User: How can a nanobody grip a surface that mixes exposed backbone, aromatic rings and charges of both signs? The target is a cupin from unclassified Chloroflexota.

Target sequence: MSRPELEARLRSEGLDAGAWSNGPGDRYAAHLHGYDKVLVCTAGSIRFGLPEHGGSAVLAVGDRLDLPAGTTHDAVVGPAGVTCLEADLPAGRLAELCRRVAGEW

Starting nanobody: QVQLVESGGGLVQPGGSLRLSCAASGSISNAKEVGWYRQAPGEQRESVASMYKDGGISYADSVKGRFTISRDNAKNTVALQMNSLKPEDTAVYYCHARFREGRRYINYWGQGTQVTVSS

This is the structural model for those sequences.
Amino acid sequence: MSRPELEARLRSEGLDAGAWSNGPGDRYAAHLHGYDKVLVCTAGSIRFGLPEHGGSAVLAVGDRLDLPAGTTHDAVVGPAGVTCLEADLPAGRLAELCRRVAGEW
Amino acid sequence: QVQLVESGGGLVQPGGSLRLSCAASGSISNAKEVGWYRQAPGEQRESVASMYKDGGISYADSVKGRFTISRDNAKNTVALQMNSLKPEDTAVYYCHARFREGRRYINYWGQGTQVTVSS
Repeated sequence: MSRPELEARLRSEGLDAGAWSNGPGDRYAAHLHGYDKVLVCTAGSIRFGLPEHGGSAVLAVGDRLDLPAGTTHDAVVGPAGVTCLEADLPAGRLAELCRRVAGEW
Repeated sequence: QVQLVESGGGLVQPGGSLRLSCAASGSISNAKEVGWYRQAPGEQRESVASMYKDGGISYADSVKGRFTISRDNAKNTVALQMNSLKPEDTAVYYCHARFREGRRYINYWGQGTQVTVSS
């Protein structure tokens, strides 16, 4: 699914997404935030560490992560960099932490 | 457009303190995130401390309890107080600001300031 198609899918759910990119191997320290996030990878890959949930979620192109407010996460950008769409929402709009594989959402 | 300028780096002994400051040429009040990253030679760039628009603050595990991020909206600055410095903290430290502009998130970076912790 192309980036415009992924943007349209998010918009059809009422999600106002913007795009960002990061370079290979960039790391984000573990953190949490007071708002919900929806993340969709459109290029490259990124691994989100989810220590409170006993694992991690790797997003490849088309994969989605629903990240409720208050979920601790870190991240490592993949070897080819990453581009993601991100929509921020008021807390409580996402029912649960959920990784959704490309084509299943 | 925003320009970010860091100051306050230098050479310090282990256990010492430094205060980094980042002056922004444009308003950072609407930034989604402002903060500090670092990169040591041969290593990947990593986040050190961030403040988010919703008031949240995060720190890398390796600096928790030793570093404190703050901002001064009147002066349009972001600061990083670094206490109990260790040789492992040696790196170039970069000020960072992330904005949402339409359908894009835009990152601005400073030029970096060297911090060297050595006996």

Model: It has to replace the water around polar groups with suitable partners while fitting against the rings. In the starting model, the binder's CDR3 lies along target Asp16 to Trp20 and reaches Glu86. Its framework meets target Gly25 to Ala29, CDR2 sits by target His31 to Tyr35, and Lys32 in CDR1 pairs with target Asp88. Numbering is sequential along each chain, not by an antibody scheme. All structures and binding changes here are computed, not measured.

User: How does the K53D variant bind compared with the starting design?

Model: It is predicted to bind about as well. Binder Lys53 in CDR2 has no steady target contact, while the aspartate grazes target Tyr35. The salt bridge from binder Lys32 to target Asp88 disappears, perhaps offsetting any benefit. The start remains the running best.

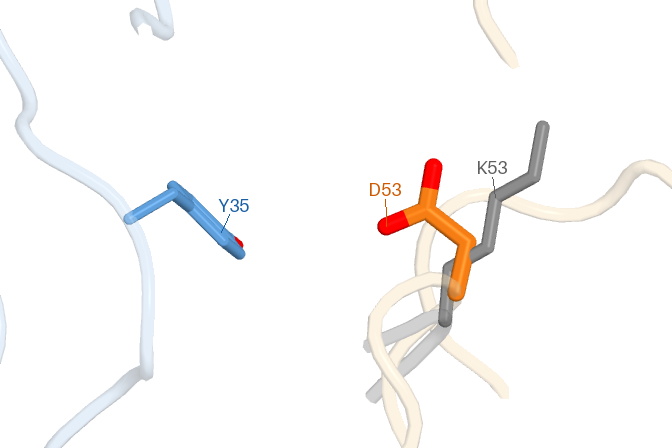
K53D beside target Tyr35, with the old side chain gray, the new one orange and target residues blue. The close-ups each come from a single predicted structure, whose polar contacts are dashed; a bond that most other predictions lack is treated as absent in the text.

User: Are Y52R, R100K and Y105N together bad news for binding?

Model: Yes, the predicted loss is large, and they are dropped. Binder Tyr52 rests on target His31. In CDR3, Arg100 forms a salt bridge with target Asp16 and hydrogen bonds to the backbone of Asp16 and Ala17, while binder Tyr105 covers target Gly18, Ala19, Trp20 and Glu86. The variant has no reliable pose, and no single mutation can be blamed.

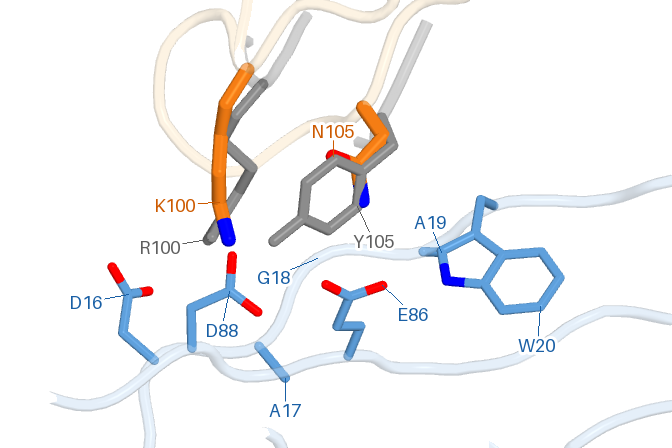
Y105N and R100K laid onto the earlier pose, with target Asp16 to Trp20, Glu86 and Asp88.

User: Is R103F a gain or a loss?

Model: A predicted loss, so arginine stays. Binder Arg103 in CDR3 pairs with target Glu7, lies near the like-charged Arg11 and shares a backbone hydrogen bond with Ala19. Phenylalanine cannot form the salt bridge, and its rigid ring may fit poorly, though its placement is too uncertain to tell.

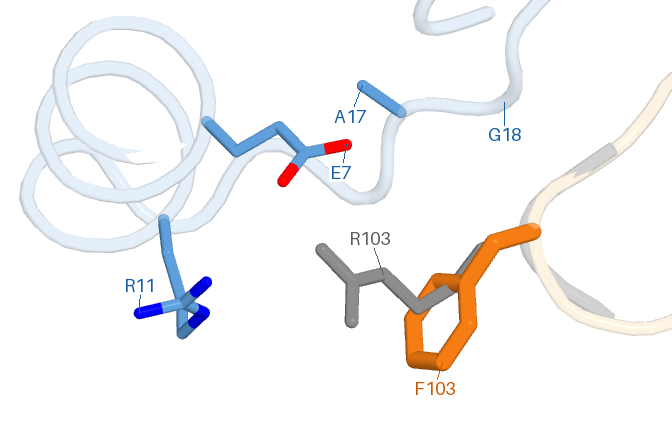
R103F with target Glu7, Arg11, Ala17 and Gly18.

User: Does R100S improve binding, or is it a liability?

Model: It is a severe liability in the model and is discarded. No dependable pose emerges. Serine is uncharged and probably too short to replace binder Arg100's bonds to the target's Asp16 carboxylate and nearby backbone.

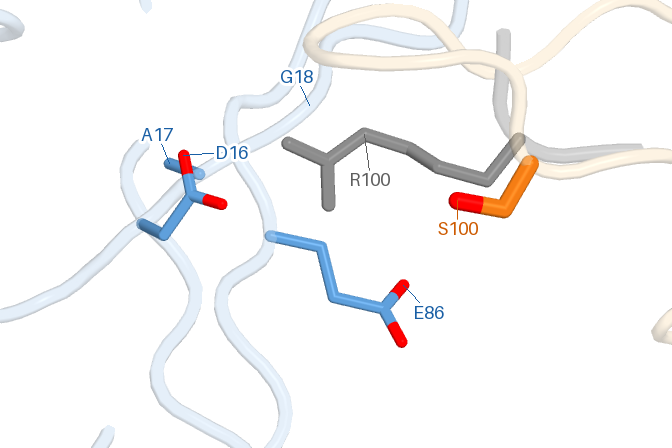
R100S with target Asp16, Ala17, Gly18 and Glu86.

User: Are D54T, R103T and N107L tolerated without loss of affinity?

Model: No, predicted affinity falls sharply, and the start remains the running best. Binder Asp54 bonds to the backbone of target Gly34 and leans on Tyr35, while binder Asn107 skims target Ser21 and Asn22. These contacts are put at risk along with those of binder Arg103. Without a trustworthy pose or separate variants, the effects cannot be untangled.

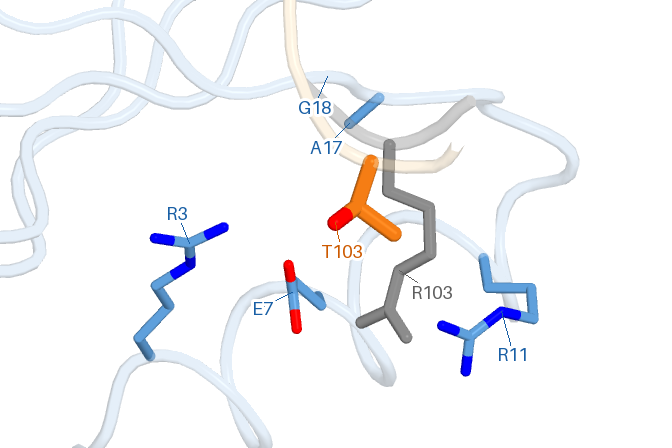
R103T with target Arg3, Glu7, Arg11, Ala17 and Gly18.

User: How does a design with N30G, Y52F and G56N compare with the running best?

Model: It is predicted to bind more tightly and becomes the running best. Binder position 30 in CDR1 has no steady contact before or after. Phe52, lacking tyrosine's hydroxyl, lies against target His33 as well as His31. Binder Asn56 brushes target Leu32, His33 and Gly34, where glycine has no lasting contact. Binder Arg98 also no longer sits near the like-charged target Lys37. Broader packing and less repulsion may both help, but the credit belongs to the set.

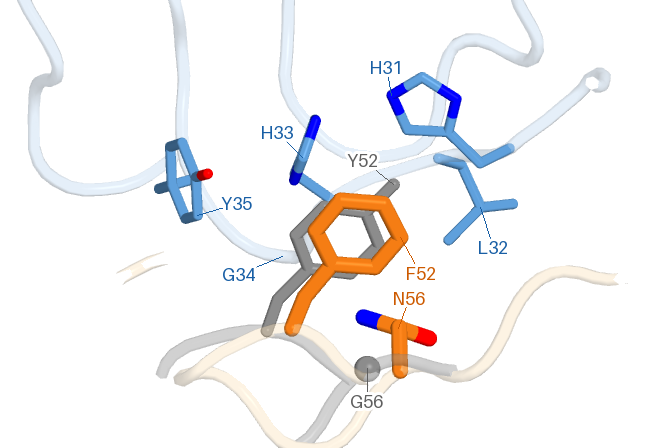
Y52F and G56N with target His31 to Tyr35.

User: Is D54S bad news on this new background?

Model: Yes, modelled binding weakens, so binder Asp54 stays. Serine still rests on target Tyr35 but loses the hydrogen bond to the Gly34 backbone. The longer reach of aspartate's carboxylate probably matters here.

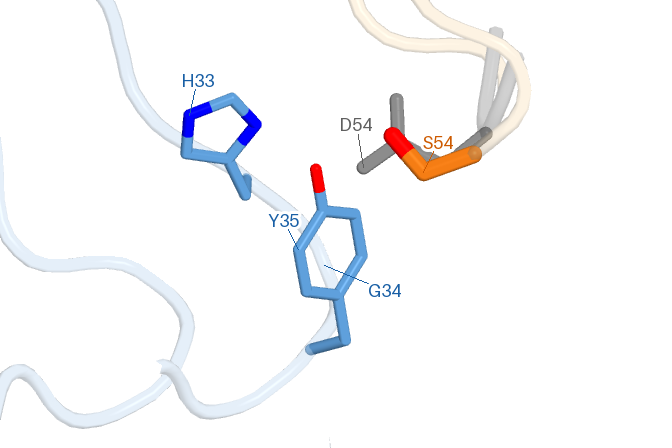
D54S with target His33, Gly34 and Tyr35.

User: Is the combination of F52H, D54Y and N107S a gain or a loss?

Model: Seemingly a wash in the prediction, and the running best is unchanged. The pose shifts, however. Binder His52 leaves the target histidines for Tyr35 and Asp88, hydrogen bonding to the latter. Binder Tyr54 bonds to the target's Asp88 backbone and lies along Asp88, Leu89 and Pro90, while binder Ser107 has no steady contact.

Binder Glu33 and Asn56 gain hydrogen bonds to target Tyr35 and Gly34 respectively, but framework contacts with target Gly25, Asp26 and Tyr28 are lost. The gains and losses appear to cancel.

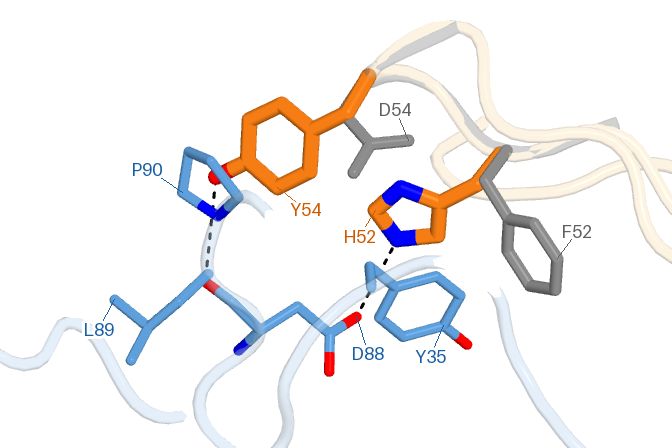
D54Y and F52H, with the old binder laid onto the new pose, beside target Tyr35, Asp88, Leu89 and Pro90.

User: Does R100Y improve binding, or is it a liability?

Model: It is a predicted liability and is not kept. Tyrosine preserves the contact with target Gly18 but loses the Asp16 salt bridge and the bonds to the Asp16 and Ala17 backbone. Bulk alone seems a poor substitute for arginine's charged, hydrogen-donating tip.

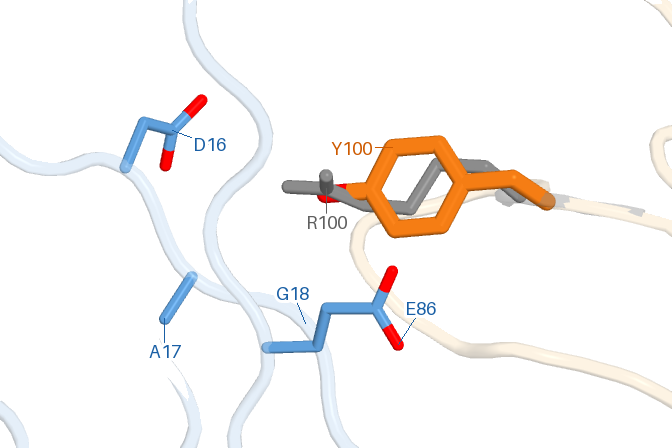
R100Y with target Asp16, Ala17, Gly18 and Glu86.

User: Is R103M tolerated without loss of affinity?

Model: Yes, computed affinity is about the same, and the running best keeps Arg103. On this background, that arginine already lacks its salt bridge to target Glu7. Methionine retains the backbone bond to target Ala19 and removes the like charge near Arg11, while binder Arg100 loses its packing against target Gly18. A flexible chain may suit position 103 better than phenylalanine's ring, although the two backgrounds differ.

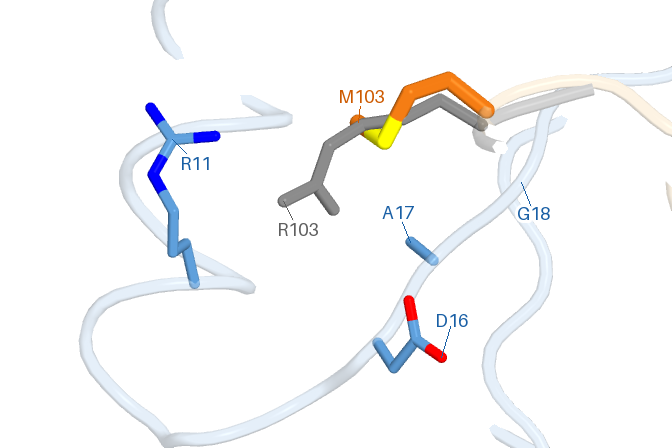
R103M with target Arg11, Asp16, Ala17 and Gly18.

User: How does the N56Y variant bind compared with the running best?

Model: More weakly, by prediction, so it is set aside. Tyrosine settles against target Leu32, replacing binder Asn56's light touch across Leu32, His33 and Gly34. The contacts do not clearly explain the loss, but a large ring may sit awkwardly beside this loop.

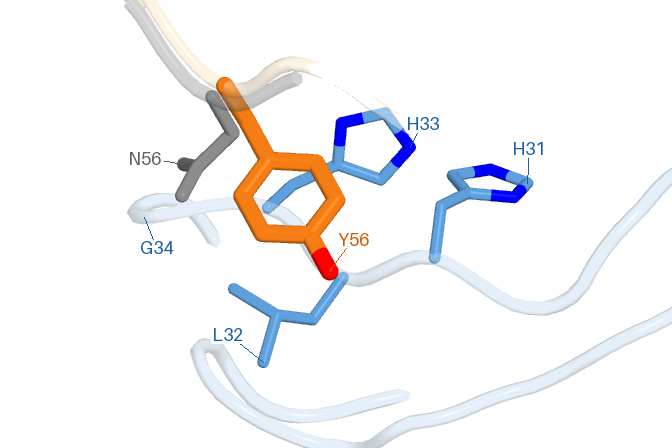
N56Y with target His31 to Gly34.

User: Is N56W bad news for binding?

Model: Yes, expected binding is far weaker, and binder Asn56 stays. The model finds no convincing pose to replace asparagine's light contact with the target loop. Tryptophan is larger than tyrosine and fares worse, which suggests limited room.

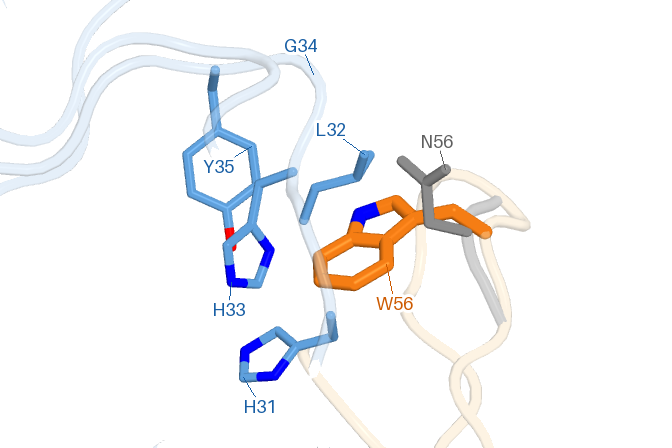
N56W laid onto the earlier pose, with target His31 to Tyr35.

User: Do F52L, S58N and Y105V amount to a gain or a loss?

Model: A large predicted loss, and none is carried forward. Binder Phe52 and Ser58 both rest on target His31, while binder Tyr105 spreads over target Gly18 to Trp20 and shares a backbone bond with Ala19. Removing both rings plausibly costs packing, but the pose is unresolved and the individual effects are unknown.

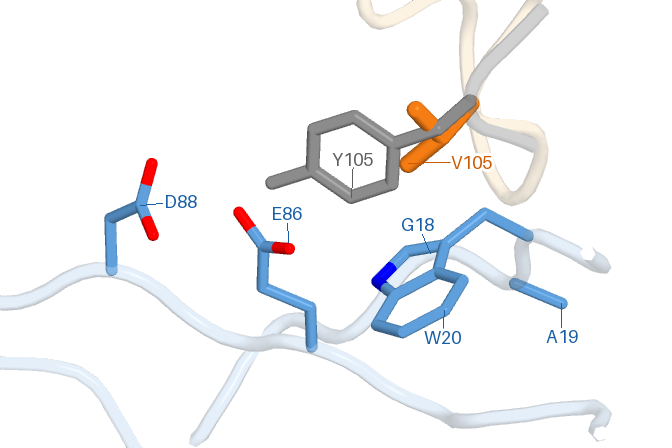
Y105V with target Gly18, Ala19, Trp20, Glu86 and Asp88.

User: Does K53D improve the present running best, or is it a liability?

Model: It greatly improves predicted binding and joins the running best. Again, a lysine with no steady contact becomes an aspartate that just reaches target Tyr35. This time binder Lys32 does not lose its salt bridge to target Asp88. So slight a new contact does not explain so large a gain, but the same mutation is neutral on the start, so its value appears to depend on the accompanying mutations.

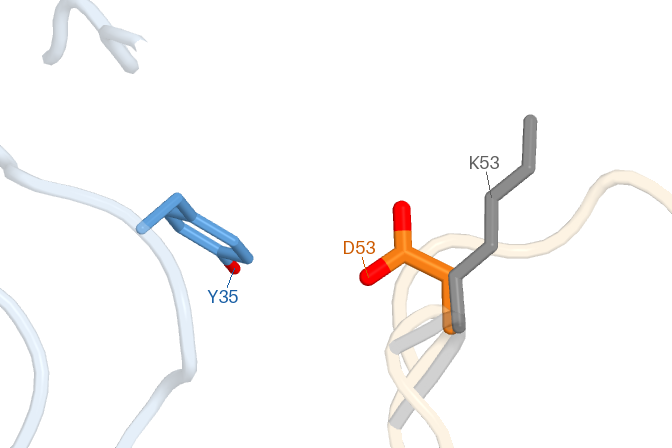
K53D with target Tyr35.

User: Is N107D tolerated without loss of affinity?

Model: Yes, and modelled affinity even improves, making this the running best. Binder Asn107 grazes target Ser21 and Asn22, and aspartate grazes only Ser21. The larger change is at binder Arg98, which trades its salt bridge with target Glu86 for hydrogen bonds to Asn22 and the Ser21 backbone. The new negative charge may help by repositioning that arginine.

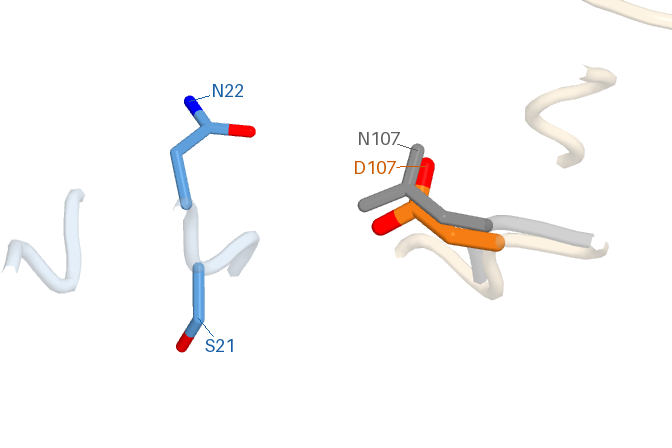
N107D with target Ser21 and Asn22.

User: How does the S58R variant bind compared with the running best?

Model: About equally in the prediction, so serine stays. Binder Ser58 bonds to the backbone of target Ala30 and touches His31. Arginine gives up that bond but lies against Ala29 and His31, apparently an even exchange.

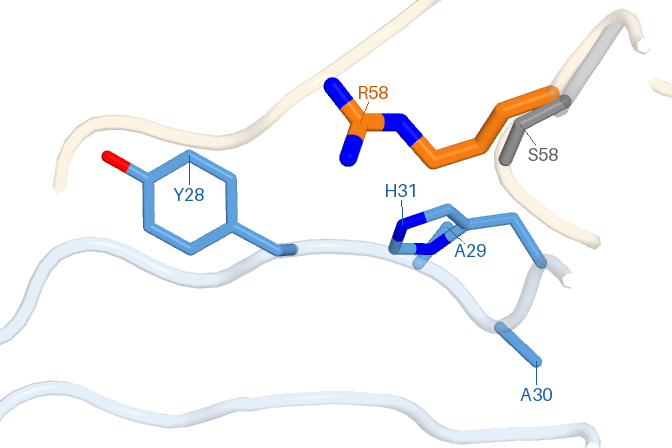
S58R with target Tyr28 to His31.

User: Is Y105R bad news for binding?

Model: Yes, predicted binding drops steeply, and the mutation is rejected. Binder Tyr105 offers a flat ring to target Gly18, Ala19, Trp20 and Glu86. Arginine could in principle pair with Glu86, yet no credible pose results. This patch seems to favor aromatic packing, consistent with the combined designs carrying asparagine or valine here.

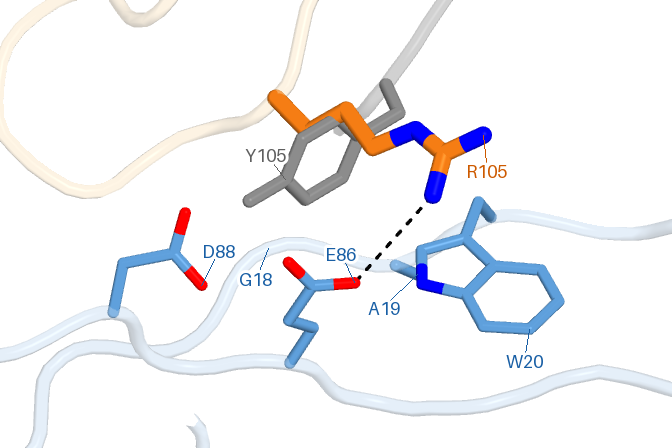
Y105R with target Gly18, Ala19, Trp20, Glu86 and Asp88.

User: Which design is best overall?

Model: The one carrying N30G, Y52F, K53D, G56N and N107D. It is predicted to bind far better than the start, with a confidently modelled interface.

Final sequence: QVQLVESGGGLVQPGGSLRLSCAASGSISGAKEVGWYRQAPGEQRESVASMFDDGNISYADSVKGRFTISRDNAKNTVALQMNSLKPEDTAVYYCHARFREGRRYIDYWGQGTQVTVSS

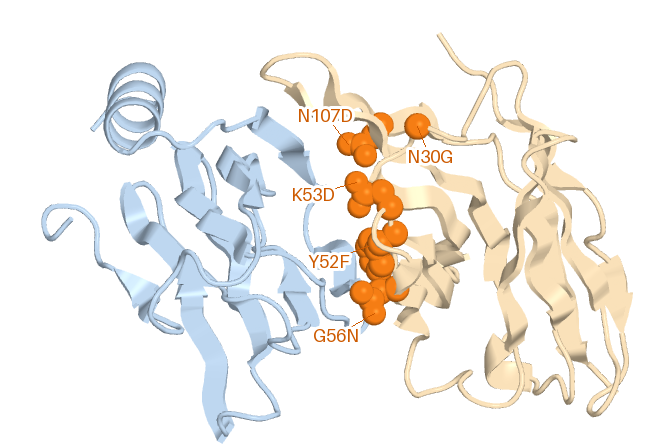
The whole final complex, with the target pale blue, the binder pale orange and side chains that differ from the start as orange spheres.

User: What does this target want from a binder?

Model: In CDR3, the predictions favor Arg100 for target Asp16 and the adjoining backbone, and Tyr105 for the surface around target Trp20. Binder positions 103 and 105 pair backbone to backbone with target Ala19, and 103 accepts either arginine or methionine. Binder Asp107 is preferred, perhaps because it steers Arg98 toward target Ser21 and Asn22.

In CDR2, they favor Phe52 against the target histidines, as part of a set with Gly30 and Asn56. On that background Asp53 helps, Asp54 holds the target's Gly34 backbone, and binder position 58 takes serine or arginine. Framework Tyr37 and Gln44 to Ser47 hold target Gly25 to Ala29, and binder Lys32 pairs with target Asp88, though no mutation tests these positions directly.

The predictions argue against serine or tyrosine at binder position 100, losing the ring at 105, shortening Asp54 to serine, and placing bulky rings at 56 or 103.